The target is 8-oxo-dGTP diphosphatase from Planctomycetota.

Target sequence: MDVPTGTAQSAAAAQPGRRRGVIAIARRGGRFLAIRRGPGVAAGGTICFPGGHIEPGEEEAEAVVRECREEVAAEVAAVACVWRSVSPWGTELAWWTATLVDASRLTPHPVEVSEILWLSAEEMIEHPELLSGNRPFLEAVIAGRLQL

Starting minibinder sequence: GLVDSMSKREQRKYAKKVIRRVNKLALRGARERMTDMEIYLEALQIIDDVVLDYMEDNGVIFSQEKFDDLFVFLYRVPADFFDSLI

Predicted structure:
Amino acid sequence: MDVPTGTAQSAAAAQPGRRRGVIAIARRGGRFLAIRRGPGVAAGGTICFPGGHIEPGEEEAEAVVRECREEVAAEVAAVACVWRSVSPWGTELAWWTATLVDASRLTPHPVEVSEILWLSAEEMIEHPELLSGNRPFLEAVIAGRLQL
Amino acid sequence: GLVDSMSKREQRKYAKKVIRRVNKLALRGARERMTDMEIYLEALQIIDDVVLDYMEDNGVIFSQEKFDDLFVFLYRVPADFFDSLI
Repeated sequence: MDVPTGTAQSAAAAQPGRRRGVIAIARRGGRFLAIRRGPGVAAGGTICFPGGHIEPGEEEAEAVVRECREEVAAEVAAVACVWRSVSPWGTELAWWTATLVDASRLTPHPVEVSEILWLSAEEMIEHPELLSGNRPFLEAVIAGRLQL
Repeated sequence: GLVDSMSKREQRKYAKKVIRRVNKLALRGARERMTDMEIYLEALQIIDDVVLDYMEDNGVIFSQEKFDDLFVFLYRVPADFFDSLI
């Protein structure tokens, strides 16, 4: 099937301009703050770390704080970027540790988040619905290649 | 190009087909422990298939130029929607 298989070259040409996102790595009692994505959003039903796009004019640390507030009503302080990746879709991702300033009244965003979870790295990596892009980070943490 | 000849309703219809199928793929891929690259490559096949379905359904004689035009459109719409797949 050679005719539709210009896919790799066409996909490279099709990629939108540079896109950037953040992923928030917040822990309490040895467990990560995680979410289940809402059924009507991208990759709905998978579990992942909170996160999202960096907005125009926004620093990475600011995006971490905003996304945690928006998705789960958590107040966090962004601490450090500990990992960087690029998704196959071309999005540049910065993975930031964050401390929980206020997580007393976590509330899932009514559309974007269906569940809030607290999972150890081991529970998260074994979760059958773990968003695939989060797996390499968890492998690095578990292997000791990345210290949080 | 081919997209210019499509109505806005047709454009939305086929964009939604891609979004829906890629979304289902992401959940299945998580359950099957597929890598994010493996999922992405299957998403590209979904886009190929939807382009070919449109061309067959509408009697569009294949050309690489027309294929690529619709492919780019269908890739960018779901790519913009799914660029938060983190």

Every structure and every effect on binding described here is a computational prediction, not a measurement.

The first design swaps binder asparagine 23 to valine and tyrosine 40 to phenylalanine, and against the starting sequence it computes as strongly negative for binding. Asn23 hydrogen-bonds to the backbone of target Val41 and Ala43, while binder Tyr40 rests against target Pro88 and Trp89. With the swaps, the binder cannot be reliably placed. Both remove a polar group, and valine's inability to make Asn23's bonds is one plausible cause. The start remains the incumbent, the best design so far.

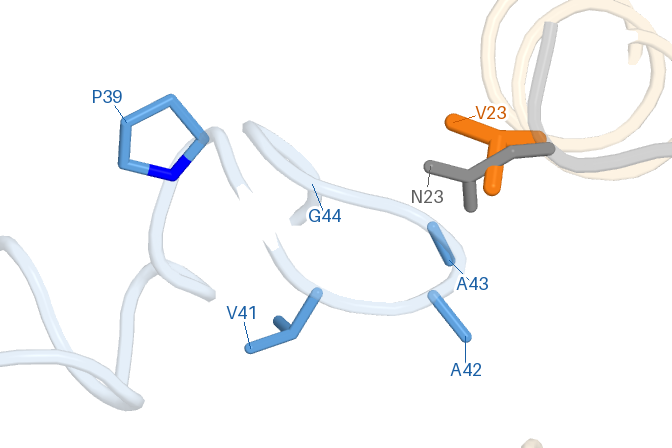
Binder asparagine 23 to valine near target Val41, Ala42 and Ala43, with the old side chain gray, the new one orange and target residues blue. Throughout, dashed lines are the polar contacts of just the one model drawn; a bond that most other predictions lack is treated as absent in the text.

The design with valine 72 to glutamine and isoleucine 86 to lysine is set against the incumbent, and its predicted binding is inferior. Binder Gln72 keeps valine's contact with target Ala14. At the binder's C-terminus, Ile86 nestles against target Ile23 and Leu93, which lysine only grazes, suggesting that a charged side chain suits this hydrophobic patch poorly. Binder Arg76 also loses its hydrogen bond to the target backbone.

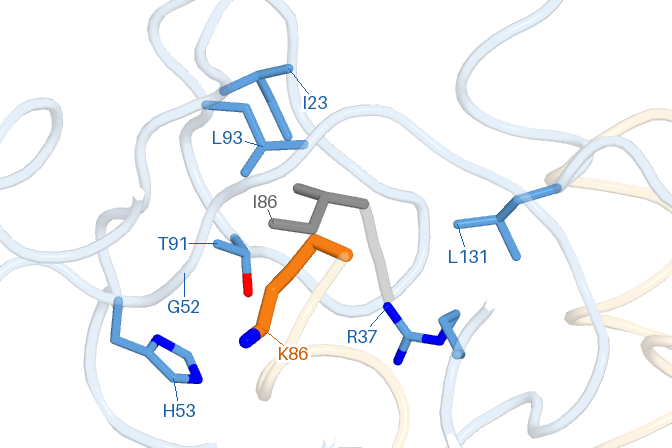
Binder isoleucine 86 to lysine among target Ile23, Arg37, Leu93 and Leu131.

In silico, swapping methionine 37 to alanine, alanine 43 to methionine and arginine 76 to lysine should lower affinity for the target. In the binder's second helix, Ala37 no longer reaches target Pro88. Binder Met43 still meets target Trp89, but binder Tyr40 and Tyr75 lose that ring, perhaps crowded out by the larger residue. Binder Lys76 lacks arginine's hydrogen bond to the backbone of target Ala14.

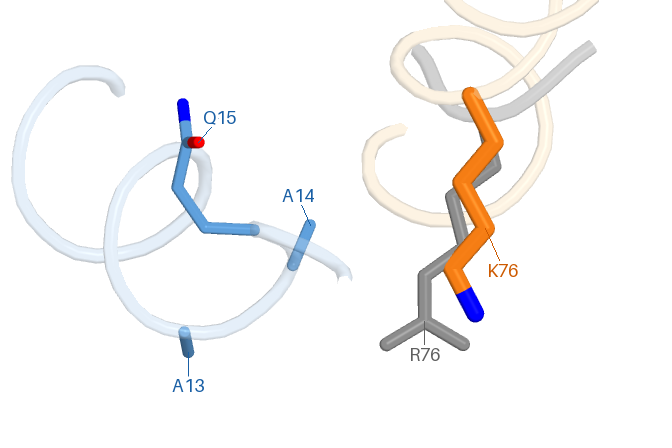
Binder arginine 76 to lysine beside target Ala13, Ala14 and Gln15.

Swapping threonine 35 to leucine and leucine 44 to tryptophan in the binder is expected to lower affinity sharply. Loop position 35 gives up a faint contact with target Ser132. Binder Trp44 keeps leucine's contact with target Ala11 and adds target Gly6 and Thr7, while binder Met37 loses target Pro88. The contacts do not readily explain so large a drop.

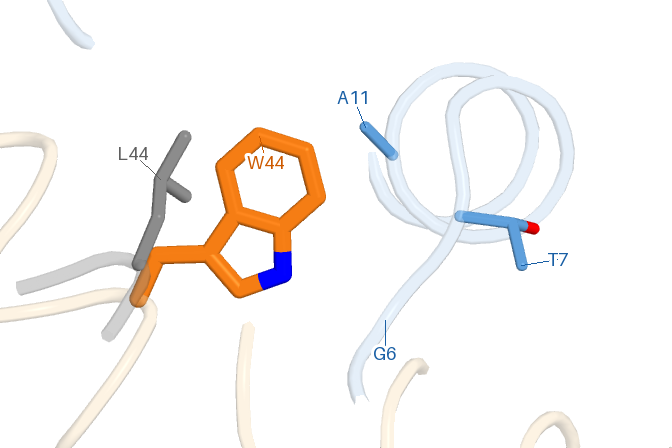
Binder leucine 44 to tryptophan with target Gly6, Thr7 and Ala11.

Computed against the incumbent, phenylalanine 62 to leucine, valine 72 to asparagine and arginine 76 to asparagine are together negative for binding. Binder Leu62 loses phenylalanine's contact with target Val3. In the binder's third helix, Asn72 still touches target Ala14, but Asn76 drops the hydrogen bond to that residue and only brushes target Pro16. The shorter side chains at 62 and 76 may lack the reach.

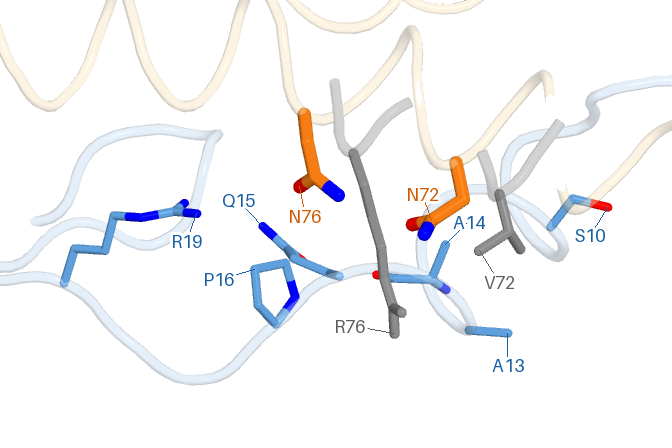
Binder valine 72 to asparagine and arginine 76 to asparagine near target Ala14, Gln15 and Pro16.

Set against the incumbent, the design with asparagine 23 to aspartate, methionine 37 to proline and tyrosine 75 to phenylalanine is far inferior in modelled binding. No dependable complex emerges, so only the old contacts offer clues. Aspartate cannot donate hydrogen bonds to the target backbone as binder Asn23 can, and proline may distort the helix facing target Pro88. Binder Tyr75, which lies against target Ala11, Ala14, Gln15 and Trp89, loses its hydroxyl. Any of these could contribute.

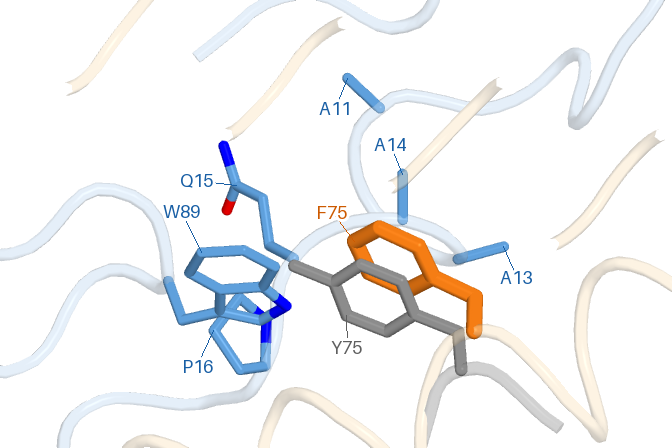
Binder tyrosine 75 to phenylalanine among target Ala11, Ala14, Gln15 and Trp89.

In silico, arginine 31 to leucine with aspartate 36 to tryptophan should greatly lower affinity. In the incumbent, binder Arg31 forms a salt bridge with target Glu129, and binder Asp36 fits against target Pro88, Ser132 and Gly133. The new design has no convincing position on the target. Leucine cannot supply the charge, and tryptophan is probably too bulky for aspartate's site.

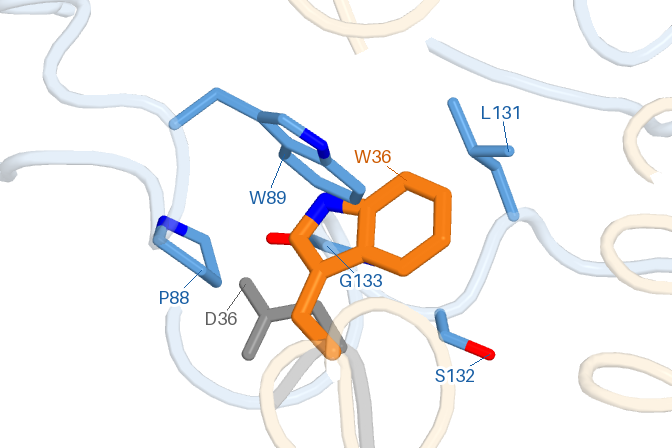
Binder aspartate 36 to tryptophan near target Pro88, Ser132 and Gly133.

Swapping alanine 26 to glycine and tyrosine 40 to leucine in the binder is expected to lower affinity steeply. The old residues touch target Ala43 and the target's Pro88 and Trp89, respectively, and without them the binder's placement is uncertain. Glycine may loosen the first helix, while leucine lacks the flat aromatic face that often pairs well with proline and tryptophan rings.

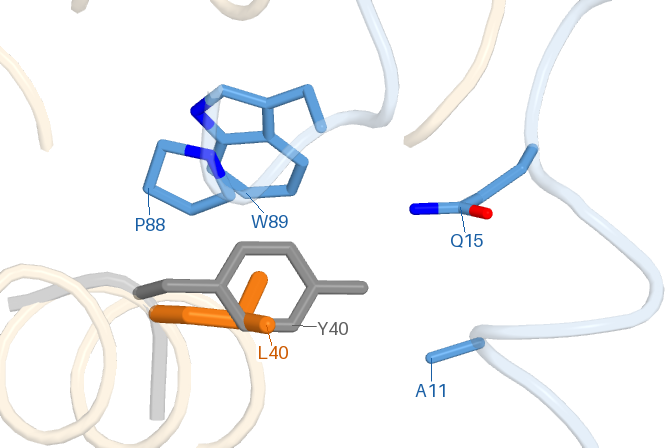
Binder tyrosine 40 to leucine with target Pro88 and Trp89.

Computed against the incumbent, leucine 27 to valine, aspartate 36 to glutamate and valine 72 to alanine are together positive for binding. Binder position 27 shifts from target Gly45 and Glu129 to target Ala43. Binder Glu36 keeps the negative charge and the contacts with target Pro88 and Gly133, and binder Ala72 still reaches target Ala14. The backbones of binder Met34 and Ser84 gain hydrogen bonds to target Ser132 and Arg37, although binder Arg31 loses one to target Pro128. The binder may be seating itself better, but no single swap can be credited. This design becomes the incumbent, and all three swaps carry forward.

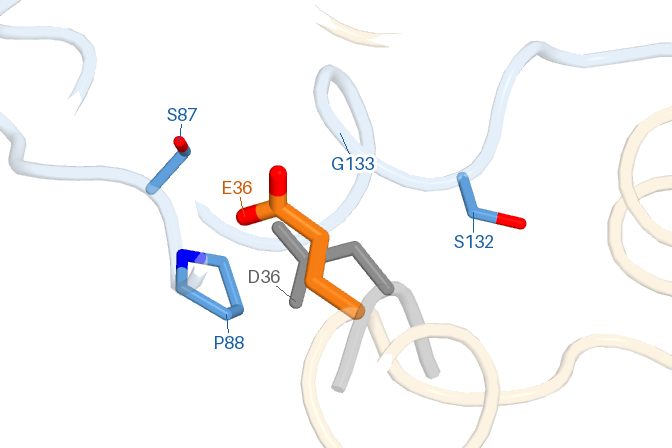
Binder aspartate 36 to glutamate beside target Ser87, Pro88, Ser132 and Gly133.

The design with arginine 33 to lysine, aspartate 68 to glutamate and leucine 85 to methionine is set against the new incumbent, and its predicted binding is inferior. Binder Lys33 loses arginine's hydrogen bond to the backbone of target Glu126, yet stays near the like charge of target Arg135. Binder Glu68 loses a hydrogen bond to target Ser10. Binder Met85 keeps leucine's contacts and adds a backbone bond to target Arg37, apparently too little to compensate.

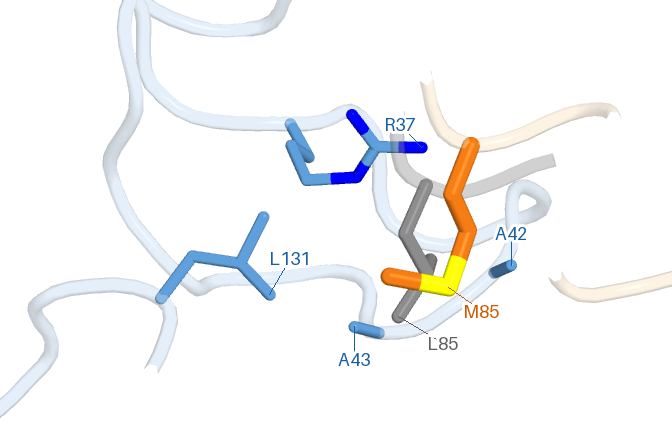
Binder leucine 85 to methionine among target Arg37, Ala42, Ala43 and Leu131.

In silico, asparagine 23 to tryptophan with phenylalanine 81 to valine should lower affinity substantially. Both old residues engage one target loop: binder Asn23 bonds to the backbone of target Ala43, and binder Phe81 covers target Ala42 and Ala43. The swapped binder finds no well-defined docking position, possibly because one side chain is now too large for this loop and the other too small.

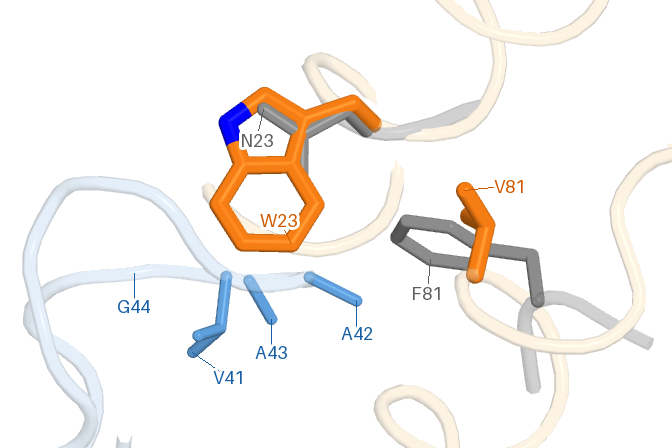
Binder asparagine 23 to tryptophan and phenylalanine 81 to valine, laid onto the earlier design's pose beside target Val41 through Gly44.

Swapping glutamate 36 to phenylalanine, tyrosine 40 to tryptophan and aspartate 83 to glutamine in the binder is expected to weaken affinity greatly. Binder Glu36 and Tyr40 both meet target Pro88, while binder Asp83 lies against target Arg19 and His53 and bonds to target Thr91. The new complex is too uncertain to read. Two larger aromatics may crowd the proline, and glutamine removes a negative charge beside the arginine.

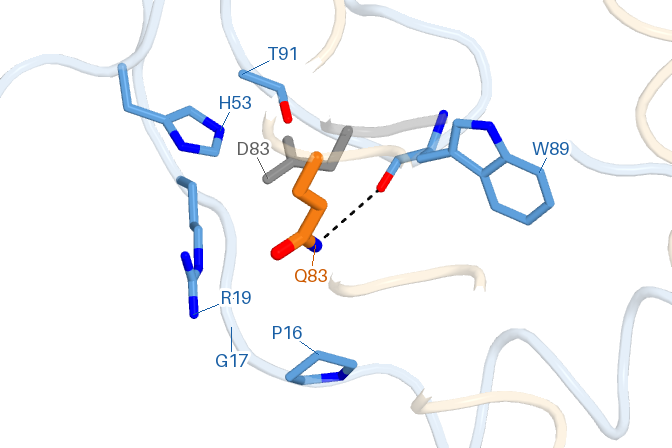
Binder aspartate 83 to glutamine near target Arg19, His53 and Thr91.

Computed against the incumbent, isoleucine 61 to threonine with proline 78 to alanine is positive for binding. Binder loop position 61 makes no lasting target contact either way, and binder Ala78 touches target Trp89 as proline does. Elsewhere, the backbone of binder Leu85 gains a hydrogen bond to target Arg37, and contacts with target Gly6 disappear. Removing a proline may regularize the third helix, though that swap is not tested alone. This design becomes the incumbent, with both swaps retained.

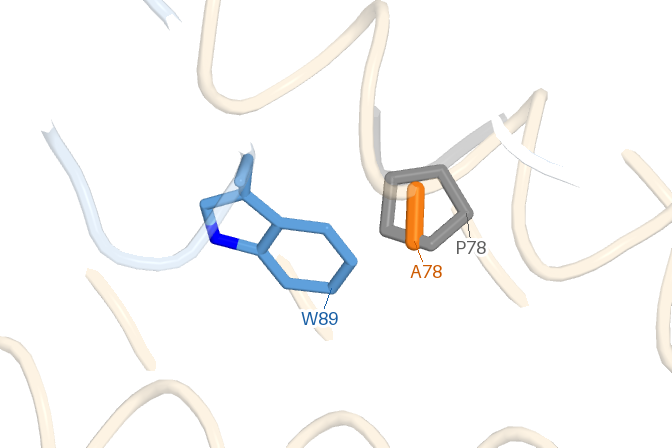
Binder proline 78 to alanine beside target Trp89.

Set against this incumbent, the design with valine 27 to tyrosine, arginine 31 to aspartate and serine 84 to threonine is far inferior in predicted binding. Beforehand, binder Val27 touches target Ala43, binder Arg31 skims target Pro128, and the backbone of binder Ser84 bonds to target Arg37. Afterward, no trustworthy arrangement appears. Tyrosine may be too large, aspartate may repel target Glu129, or branched threonine may disturb the end of the helix.

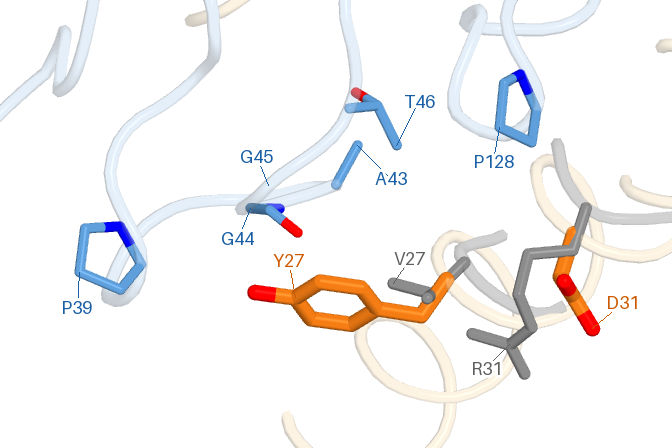
Binder valine 27 to tyrosine and arginine 31 to aspartate near target Ala43, Gly45 and Pro128.

In silico, aspartate 68 to asparagine with alanine 79 to methionine should leave affinity about the same. Binder Asn68 firms up a marginal contact with target Thr7, and binder Met79 keeps alanine's contact with target Trp89. That ring gains binder Glu36 and Phe82 as partners but loses binder Ala43 and Tyr75, so the changes may cancel. The incumbent stays.

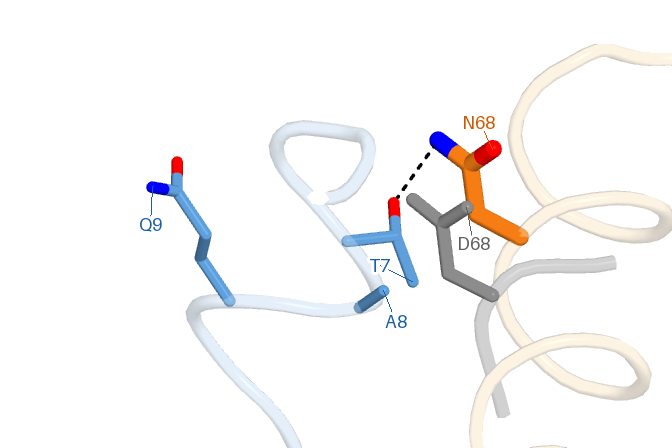
Binder aspartate 68 to asparagine with target Thr7, Ala8 and Gln9.

Swapping alanine 30 to serine and alanine 79 to isoleucine in the binder is expected to leave affinity essentially intact. Binder Ser30 stays against target Glu129 and adds a hydrogen bond to the backbone of target Leu130. Binder Ile79 reaches target Pro16 and Arg19 as well as Trp89. These gains may be offset as binder Asp80 loses its salt bridge to target Arg19 and binder Asp83 its hydrogen bond to target His53. Neither swap is kept.

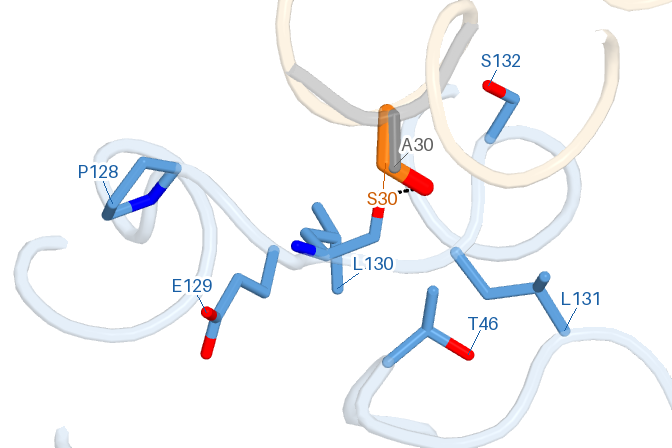
Binder alanine 30 to serine near target Pro128, Glu129 and Leu130.

Computed against the incumbent, phenylalanine 81 to serine, serine 84 to proline and leucine 85 to valine are together negative for binding. Binder Ser81 hardly reaches target Ala42, which phenylalanine covers. Binder Pro84 meets target His53, and binder Val85 keeps target Ala42 and Leu131 but loses target Ala43. Neither position retains its backbone hydrogen bond to target Arg37, suggesting that the binder's tail sits less well.

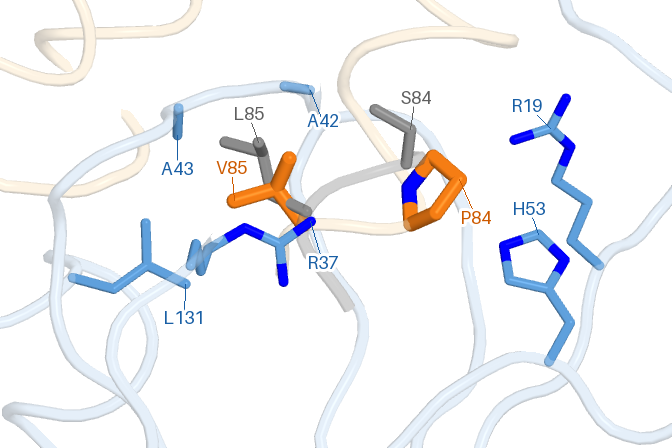
Binder leucine 85 to valine and serine 84 to proline among target Arg37, Ala42, His53 and Leu131.

The best design overall combines leucine 27 to valine, aspartate 36 to glutamate, isoleucine 61 to threonine, valine 72 to alanine and proline 78 to alanine. Its predicted binding is far better than the start's, and its interface is modelled with confidence.

Final sequence: GLVDSMSKREQRKYAKKVIRRVNKLAVRGARERMTEMEIYLEALQIIDDVVLDYMEDNGVTFSQEKFDDLFAFLYRVAADFFDSLI

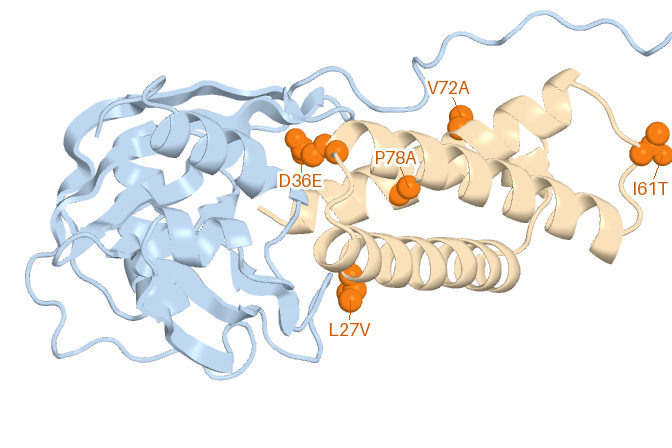
The whole final complex, with the target pale blue, the binder pale orange and side chains that differ from the start as orange spheres.

Because every design combines swaps, the preferences at individual positions are inferences. The predictions favor a binder that surrounds target Pro88 and Trp89 with Met37, Tyr40, Tyr75 and Phe82, supported by alanines at 43 and 78 and a glutamate at 36. Binder position 79 appears to tolerate larger hydrophobic residues without benefit. At the target's Ala42 and Ala43 loop, the favored binder residues are a hydrogen-bonding Asn23, a compact Val27 and an aromatic Phe81. Binder Arg33 supplies a salt bridge and a hydrogen bond to target Glu126.

Near the binder's C-terminus, the predictions favor acidic Asp80 and Asp83 facing target Arg19, a backbone at 84 and 85 that can bond to target Arg37, and hydrophobic side chains at 85 and 86 against target Leu131 and Leu93. They disfavor designs with bulky aromatics at binder positions 27, 36 or 44, lysine at 86, or prolines in the contacting helices. Binder Asn23 and Tyr40 are best left alone, since every design that replaces either loses a reliable predicted fit to the target.